The target is probable chemoreceptor glutamine deamidase CheD 2 from Leptospira interrogans serogroup Icterohaemorrhagiae serovar copenhageni.

Target sequence: MLTKGSKVVNVGIADMQGAQSPEILRTTLGSCIGVVFYAPDKKIGAMAHFMLSKDPSGKDSQKNPFKYAETAIPLLIKKMNEMGCNPGEYSVRLFGGASMFKGVQSSFLQNIGEQNILTARAILEQSKIPLILEDVGGNDGRTISLYLDDGRVLLKKGGFEKYLYKVR

Starting minibinder sequence: MKKYTKKELGEIVLEMLDSEDSEKYQSQIKEAYQEAKSKVDGKGVEEEFKKIMDKIADKFLEKREKEKKQ

A model of the two together, with the target as the first chain:
Amino acid sequence: MLTKGSKVVNVGIADMQGAQSPEILRTTLGSCIGVVFYAPDKKIGAMAHFMLSKDPSGKDSQKNPFKYAETAIPLLIKKMNEMGCNPGEYSVRLFGGASMFKGVQSSFLQNIGEQNILTARAILEQSKIPLILEDVGGNDGRTISLYLDDGRVLLKKGGFEKYLYKVR
Amino acid sequence: MKKYTKKELGEIVLEMLDSEDSEKYQSQIKEAYQEAKSKVDGKGVEEEFKKIMDKIADKFLEKREKEKKQ
Repeated sequence: MLTKGSKVVNVGIADMQGAQSPEILRTTLGSCIGVVFYAPDKKIGAMAHFMLSKDPSGKDSQKNPFKYAETAIPLLIKKMNEMGCNPGEYSVRLFGGASMFKGVQSSFLQNIGEQNILTARAILEQSKIPLILEDVGGNDGRTISLYLDDGRVLLKKGGFEKYLYKVR
Repeated sequence: MKKYTKKELGEIVLEMLDSEDSEKYQSQIKEAYQEAKSKVDGKGVEEEFKKIMDKIADKFLEKREKEKKQ
């Protein structure tokens, strides 16, 4: 039974959504990365679901900026500011990056999760934004739901689920 | 039969893994790899695996396009 006043918004691959209390942002992650921004005092957040770390040519990232960590994270910072947050009021959590094909040798099923995580960490450090929690890697896909009311994340992974309450 | 570049195929697989049918696609991809290994010896496995994966990717994209029109 859905609670009145709550709305779940799905964030698709290569996409971003900003939201505020009492909304819920949700995404499903395999090897891709979900990045969560949340400002606890204002109850404002954003979520993006990026696929790759960088676009060397710059052409695809201009058309699809949320497909790549390098272009998505600066735009998420801009989105948080547009929604009324100041620098220092929000922090970031990262999820995803599973390796799903052990025992398969292939030049086209490269393990991209590690590179995505490394790139996201570097950009966030350069931008001076606290990265306060990661649940990344491993072999299982994830579903994450960010509750804007208090910033908790419901993490579903490997047949279990738990709430992650760290928001600052 | 449409042939995808390795880059295109890799990105299509990432979409499959993020879909509602992720577990189904994981099984299909693993089965395709075993099928390729059963058909050819070690040097040809990558090429044969890619041939099978091009078919799977083509069907995935066709399904995705039909769902967008609904």

All structures and binding changes here come from a model's prediction of each variant's interface, and none has been measured.

## Mutant 1: leucine at 10

Leucine in place of Gly10, in the binder's first helix, is predicted to stabilize the complex. Glycine only grazes the target's Phe108, whereas leucine rests against target Ile112. The larger side chain probably fills a hydrophobic gap, and it also suits a helix better. Elsewhere, binder Lys7 gains a salt bridge to target Asp60 and a hydrogen bond to Tyr68, while the second helix loses some contact with target Phe101. This mutant becomes the current lead.

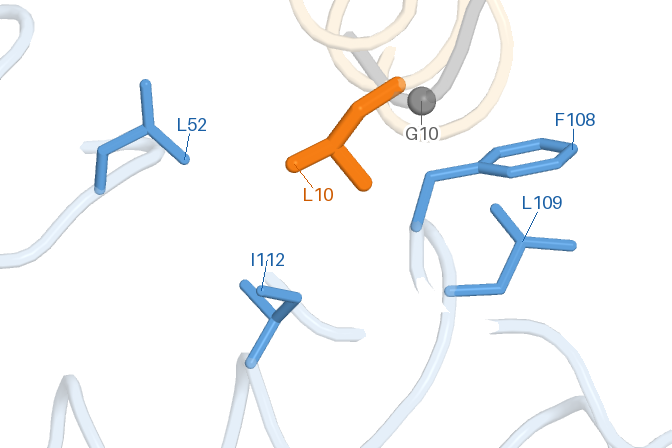
Leucine (orange) in place of Gly10 (gray), with target Leu52, Phe108, Leu109 and Ile112 in blue. These views use one predicted model apiece and draw its polar contacts as dashes; the text follows the consensus of the predictions, so the two can differ.

## Mutant 2: serines at 18 and 41

With serine in place of both Asp18 and Asp41, predicted stability is essentially unchanged. Asp18, in the first helix, nestles against target Leu29, Cys32 and His49, hydrogen bonding to His49 and the Gly30 backbone. Serine keeps only the His49 bond, which may be enough here. Binder position 41 lies in a loop and makes no lasting target contact either way. Neither replacement is kept.

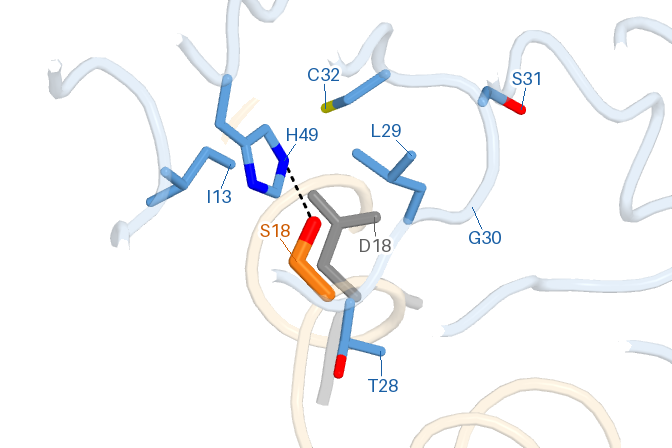
Serine in place of Asp18, with target Leu29, Gly30, Cys32 and His49.

## Mutant 3: glutamine at 18

Glutamine in place of Asp18 is predicted to destabilize the complex. It still touches the target's His49 but forms neither of aspartate's hydrogen bonds. Since serine retained the His49 bond, the site seems to need a short polar group in the right spot, and glutamine may be too long. The current lead stands.

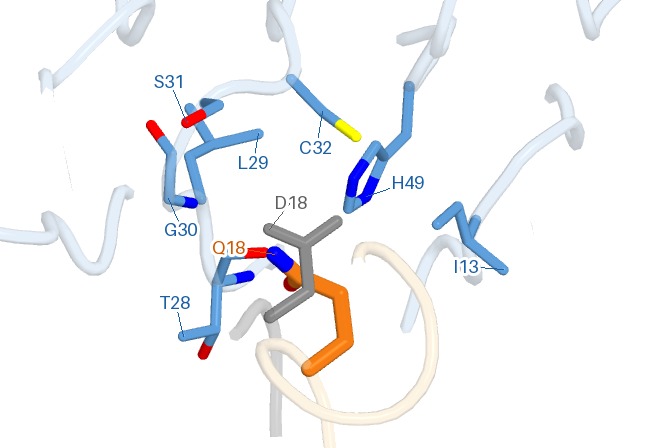
Glutamine in place of Asp18, with target Gly30, Cys32 and His49.

## Mutant 4: isoleucine at 13

Putting isoleucine in place of the binder's Val13 is predicted to stabilize the complex slightly. Both side chains reach from the first helix to target Phe101 and Leu109. With the partners unchanged, the extra carbon may simply make a snugger hydrophobic fit. The replacement is carried forward.

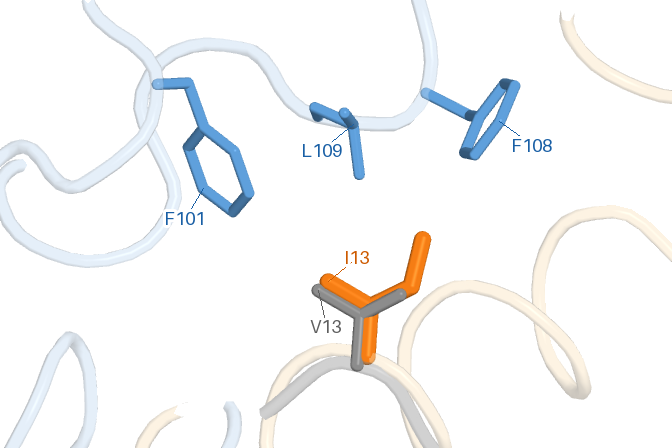
Isoleucine in place of Val13, with target Phe101, Phe108 and Leu109.

## Mutant 5: alanine at 6

Alanine in place of Lys6 is predicted to leave the complex about as stable as before. Early in the first helix, either residue leans on target Phe108, suggesting that this contact needs neither lysine's length nor its charge. The current lead keeps Lys6.

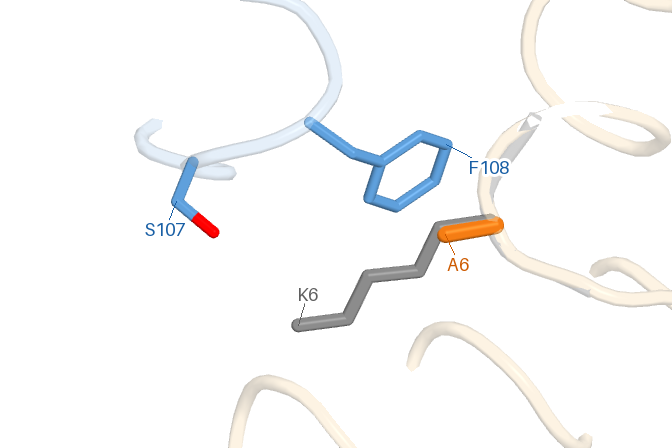
Alanine in place of Lys6, with target Ser107 and Phe108.

## Mutant 6: valine at 14

Valine in place of Leu14, midway along the first helix, is predicted to destabilize the complex. Both residues touch target Met51, so the contacts do not explain the difference. Valine's shorter reach or weaker preference for helices could be responsible. Leu14 stays.

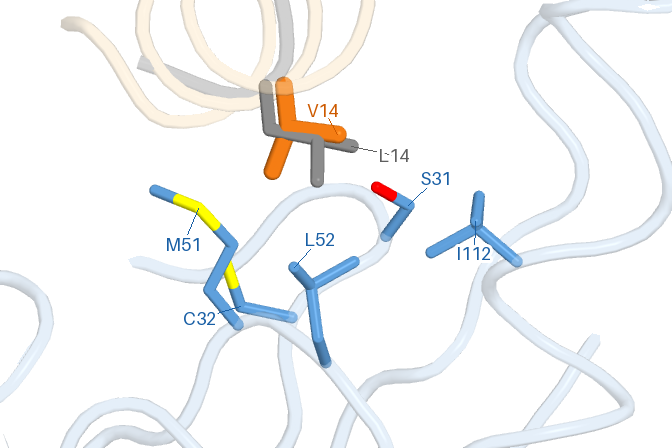
Valine in place of Leu14, with target Cys32, Met51 and Ile112.

## Mutant 7: lysine at 11

Lysine in place of Glu11 is predicted to destabilize the complex severely. From the first helix, glutamate lies against target Met51 and Leu52 and forms a salt bridge with Lys67, despite the nearby negative charge of target Asp60. The mutant cannot be placed reliably, so its contacts are unknown. A plausible cause is that reversing the charge turns attraction to Lys67 into repulsion. The replacement is dropped.

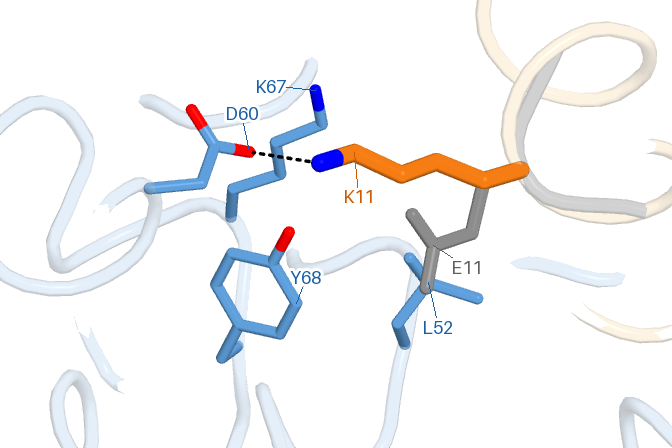
Lysine in place of Glu11, with the old binder overlaid on the new pose and target Leu52, Asp60, Lys67 and Tyr68 shown.

## Mutant 8: isoleucine at 11

With isoleucine in place of Glu11, the prediction is a destabilized complex. Isoleucine preserves the contacts with target Met51 and Leu52 but cannot form the salt bridge to Lys67. Binder Lys7 also switches its salt bridge from target Asp60 to Asp55. Removing the negative charge costs less than reversing it, which supports a role for the Lys67 pairing. The current lead retains Glu11.

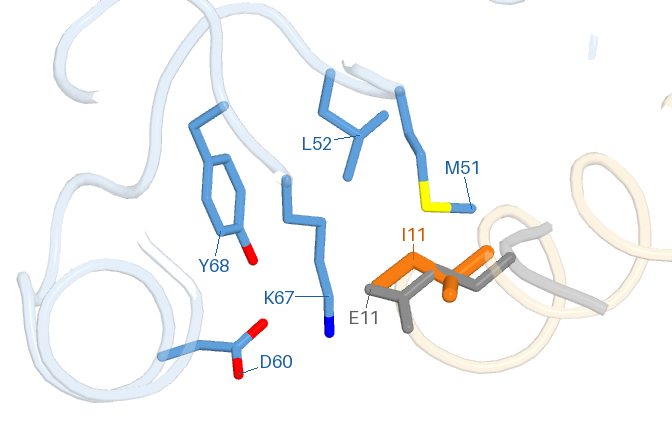
Isoleucine in place of Glu11, with target Met51, Leu52, Asp60 and Lys67.

## Mutant 9: leucine at 18, methionine at 46

Together, leucine in place of Asp18 and methionine in place of Glu46 are predicted to destabilize the complex greatly. In the current lead, Asp18 hydrogen bonds to target Gly30 and His49, while Glu46, in the third helix, bonds to target Ser106 and Ser107. No dependable arrangement emerges for the mutant. Both replacements trade good hydrogen bond acceptors for hydrophobic side chains, but this mutant cannot separate their effects. Both are discarded.

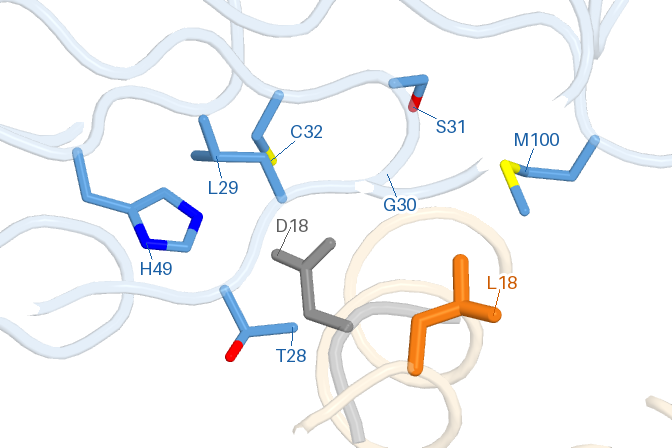
Leucine in place of Asp18, with target Gly30, Cys32, His49 and Met100.

## Mutant 10: arginine at 18

Arginine in place of Asp18 is predicted to destabilize the complex sharply. The binder's position becomes uncertain, leaving no new contacts to interpret. A long, positive side chain probably cannot reproduce aspartate's close fit against target Cys32 or its bonds to Gly30 and His49. The current lead is unchanged.

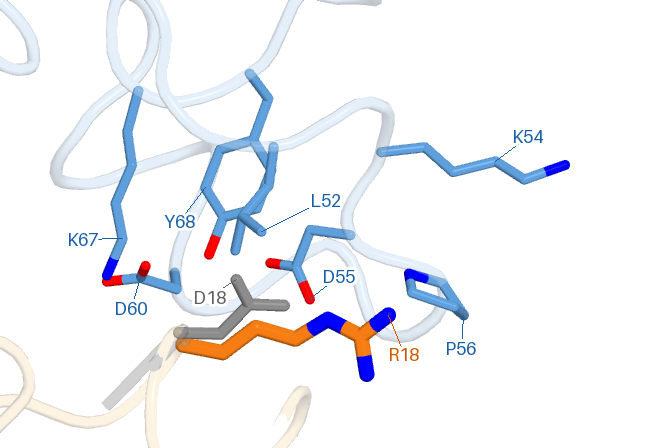
Arginine in place of Asp18, with the old binder overlaid on the new pose and target Leu52, Asp55, Asp60 and Lys67 shown.

## Mutant 11: lysine at 18

For lysine in place of Asp18, the model predicts a strongly destabilized complex and offers no trustworthy placement. Lysine is slimmer than arginine but still long and positive, and its charged tip cannot accept hydrogen bonds. That likely makes it a poor match for the site around target Gly30 and His49. Asp18 remains.

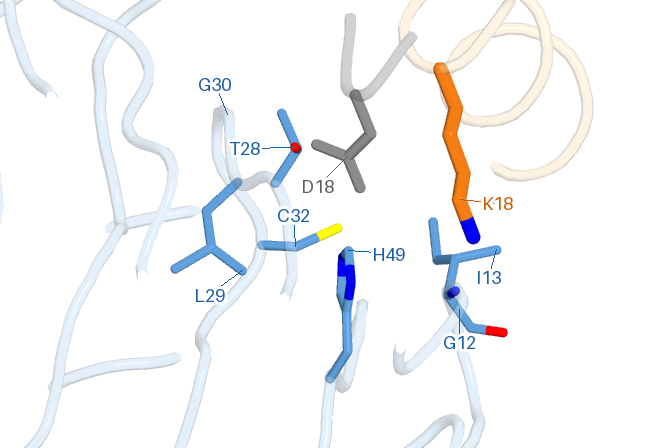
Lysine in place of Asp18, with target Leu29, Gly30, Cys32 and His49.

## Mutant 12: isoleucine at 17

Isoleucine in place of Leu17 is predicted to stabilize the complex a little. This first-helix position sits against target Met100 and Phe101 before and after, while the neighboring binder Asp18 gains a hydrogen bond to the backbone of target Ser31. The different branching may let this stretch of helix settle more closely. Ile17 joins the current lead.

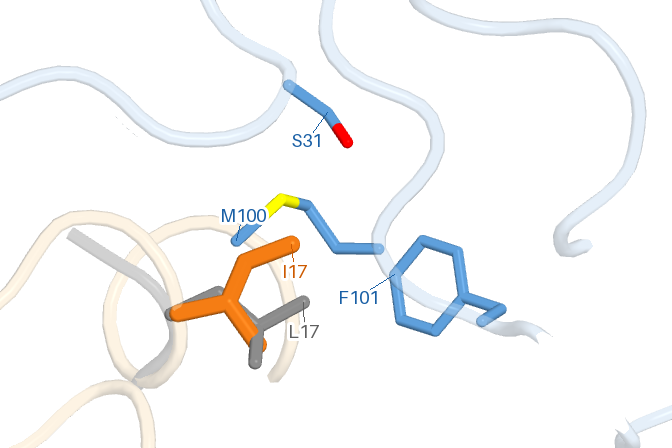
Isoleucine in place of Leu17, with target Ser31, Met100 and Phe101.

## Mutant 13: glutamine at 17

Glutamine in place of the new Ile17 is predicted to destabilize the complex. It maintains contact with target Met100 and Phe101 and adds a hydrogen bond to Ser31. However, binder Asp18 loses its own Ser31 bond and its contacts with target Leu29 and Cys32. The new bond apparently does not repay the cost of disturbing a neighbor and setting a polar group against a hydrophobic surface. Ile17 is retained.

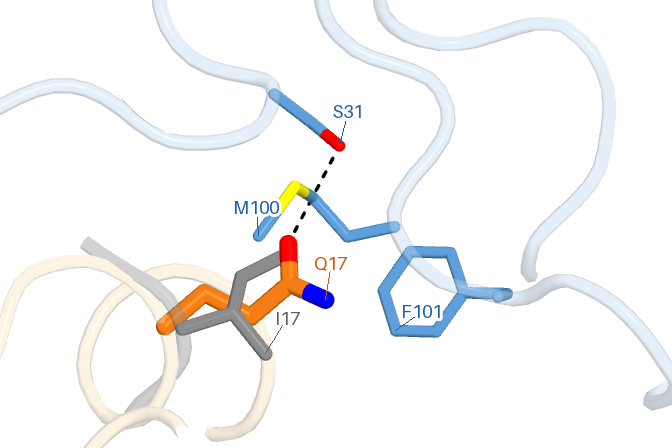
Glutamine in place of Ile17, with target Ser31, Met100 and Phe101.

## Mutant 14: tryptophan at 14

Tryptophan in place of Leu14 is predicted to destabilize the complex by a wide margin. Leucine fits against target Met51 and Ile112, whereas the mutant's docking is too uncertain to read. The bulky rings probably overfill the space. Taken with the valine result, this suggests a site suited to leucine's size and shape, and the current lead keeps it.

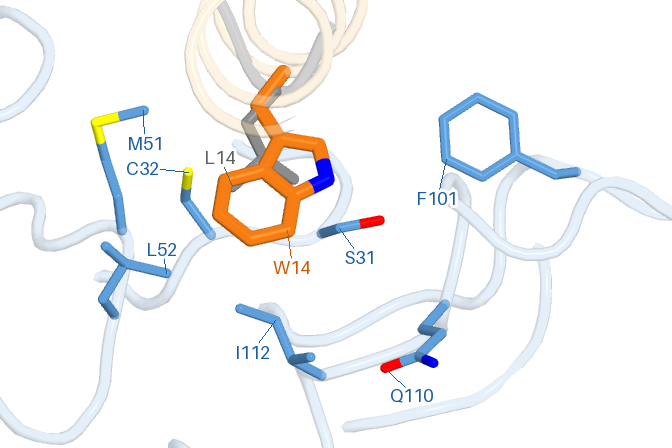
Tryptophan in place of Leu14, with target Cys32, Met51, Phe101 and Ile112.

## Mutant 15: glutamate at 6, methionine at 22

Glutamate in place of Lys6, combined with methionine in place of Ser22, is predicted to stabilize the complex slightly. Binder position 6 stays against target Phe108. In the second helix, Ser22 only brushes target Met100, while methionine reaches target Gly141. Binder Gln26 also gains a hydrogen bond to the Met100 backbone. The added contacts may help, but neither replacement is tested alone, so the credit belongs to the pair. Both are carried forward.

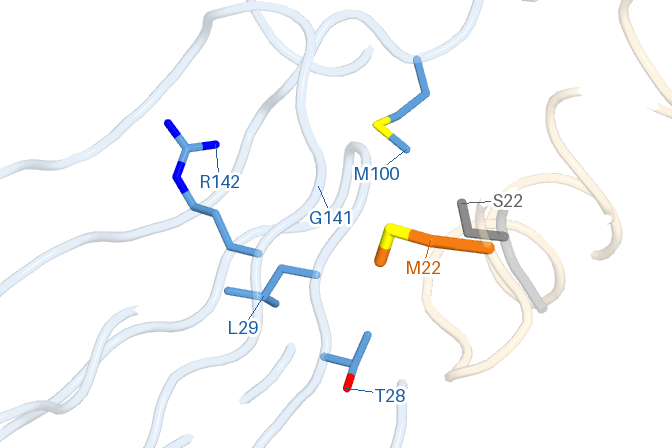
Methionine in place of Ser22, with target Met100, Gly141 and Arg142.

## Mutant 16: leucine alone at 18

On its own, leucine in place of Asp18 is predicted to destabilize the complex severely. Aspartate here hydrogen bonds to target His49 and the backbones of Gly30 and Ser31. Leucine's side chain has a similar shape but can make none of those bonds, which may be why no convincing bound structure appears. This replacement could therefore account for mutant 9, leaving the effect of methionine at 46 unknown. The current lead holds.

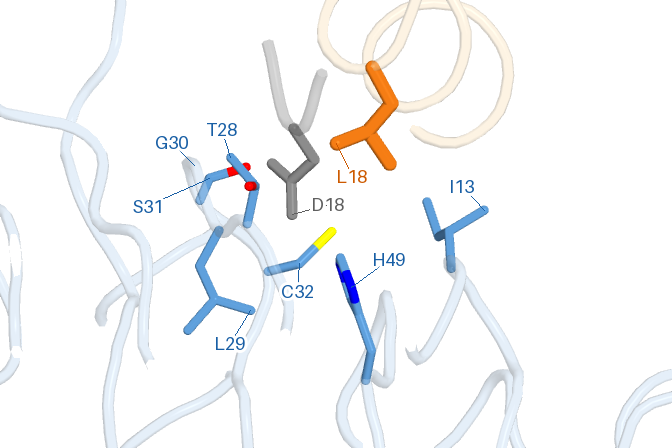
Leucine in place of Asp18, with target Gly30, Ser31, Cys32 and His49.

## What the predictions favor

The best design is mutant 15: MKKYTEKELLEIILEMIDSEDMEKYQSQIKEAYQEAKSKVDGKGVEEEFKKIMDKIADKFLEKREKEKKQ

It differs from the start by Glu6, Leu10, Ile13, Ile17 and Met22. Together these replacements are predicted to stabilize the complex greatly, although confidence in the modelled interface is only moderate.

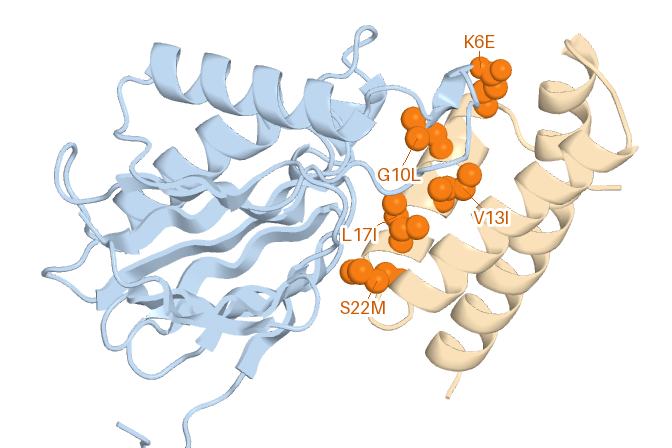
The whole final complex, with the target in pale blue, the binder in pale orange and the changed side chains as orange spheres.

The predictions favor a first helix with a face of medium-sized hydrophobic side chains. Leucines at 10 and 14 cover the target's Phe108, Ile112 and Met51, while isoleucines at 13 and 17 meet its Met100, Phe101 and Leu109. Binder Tyr33, Glu46 and Phe49 line the target stretch from Val104 to Leu109, though their individual contributions are untested. Position 6 appears tolerant, and glutamate there with methionine at 22 gives a small predicted gain.

Two polar binder positions complete the interface. Position 11 favors glutamate, paired with target Lys67. Position 18 favors a short side chain that hydrogen bonds to target His49: aspartate, with serine apparently tolerated. The choices to avoid are lysine or isoleucine at 11, valine or tryptophan at 14, polar glutamine at 17, and long, positive or hydrophobic side chains at 18.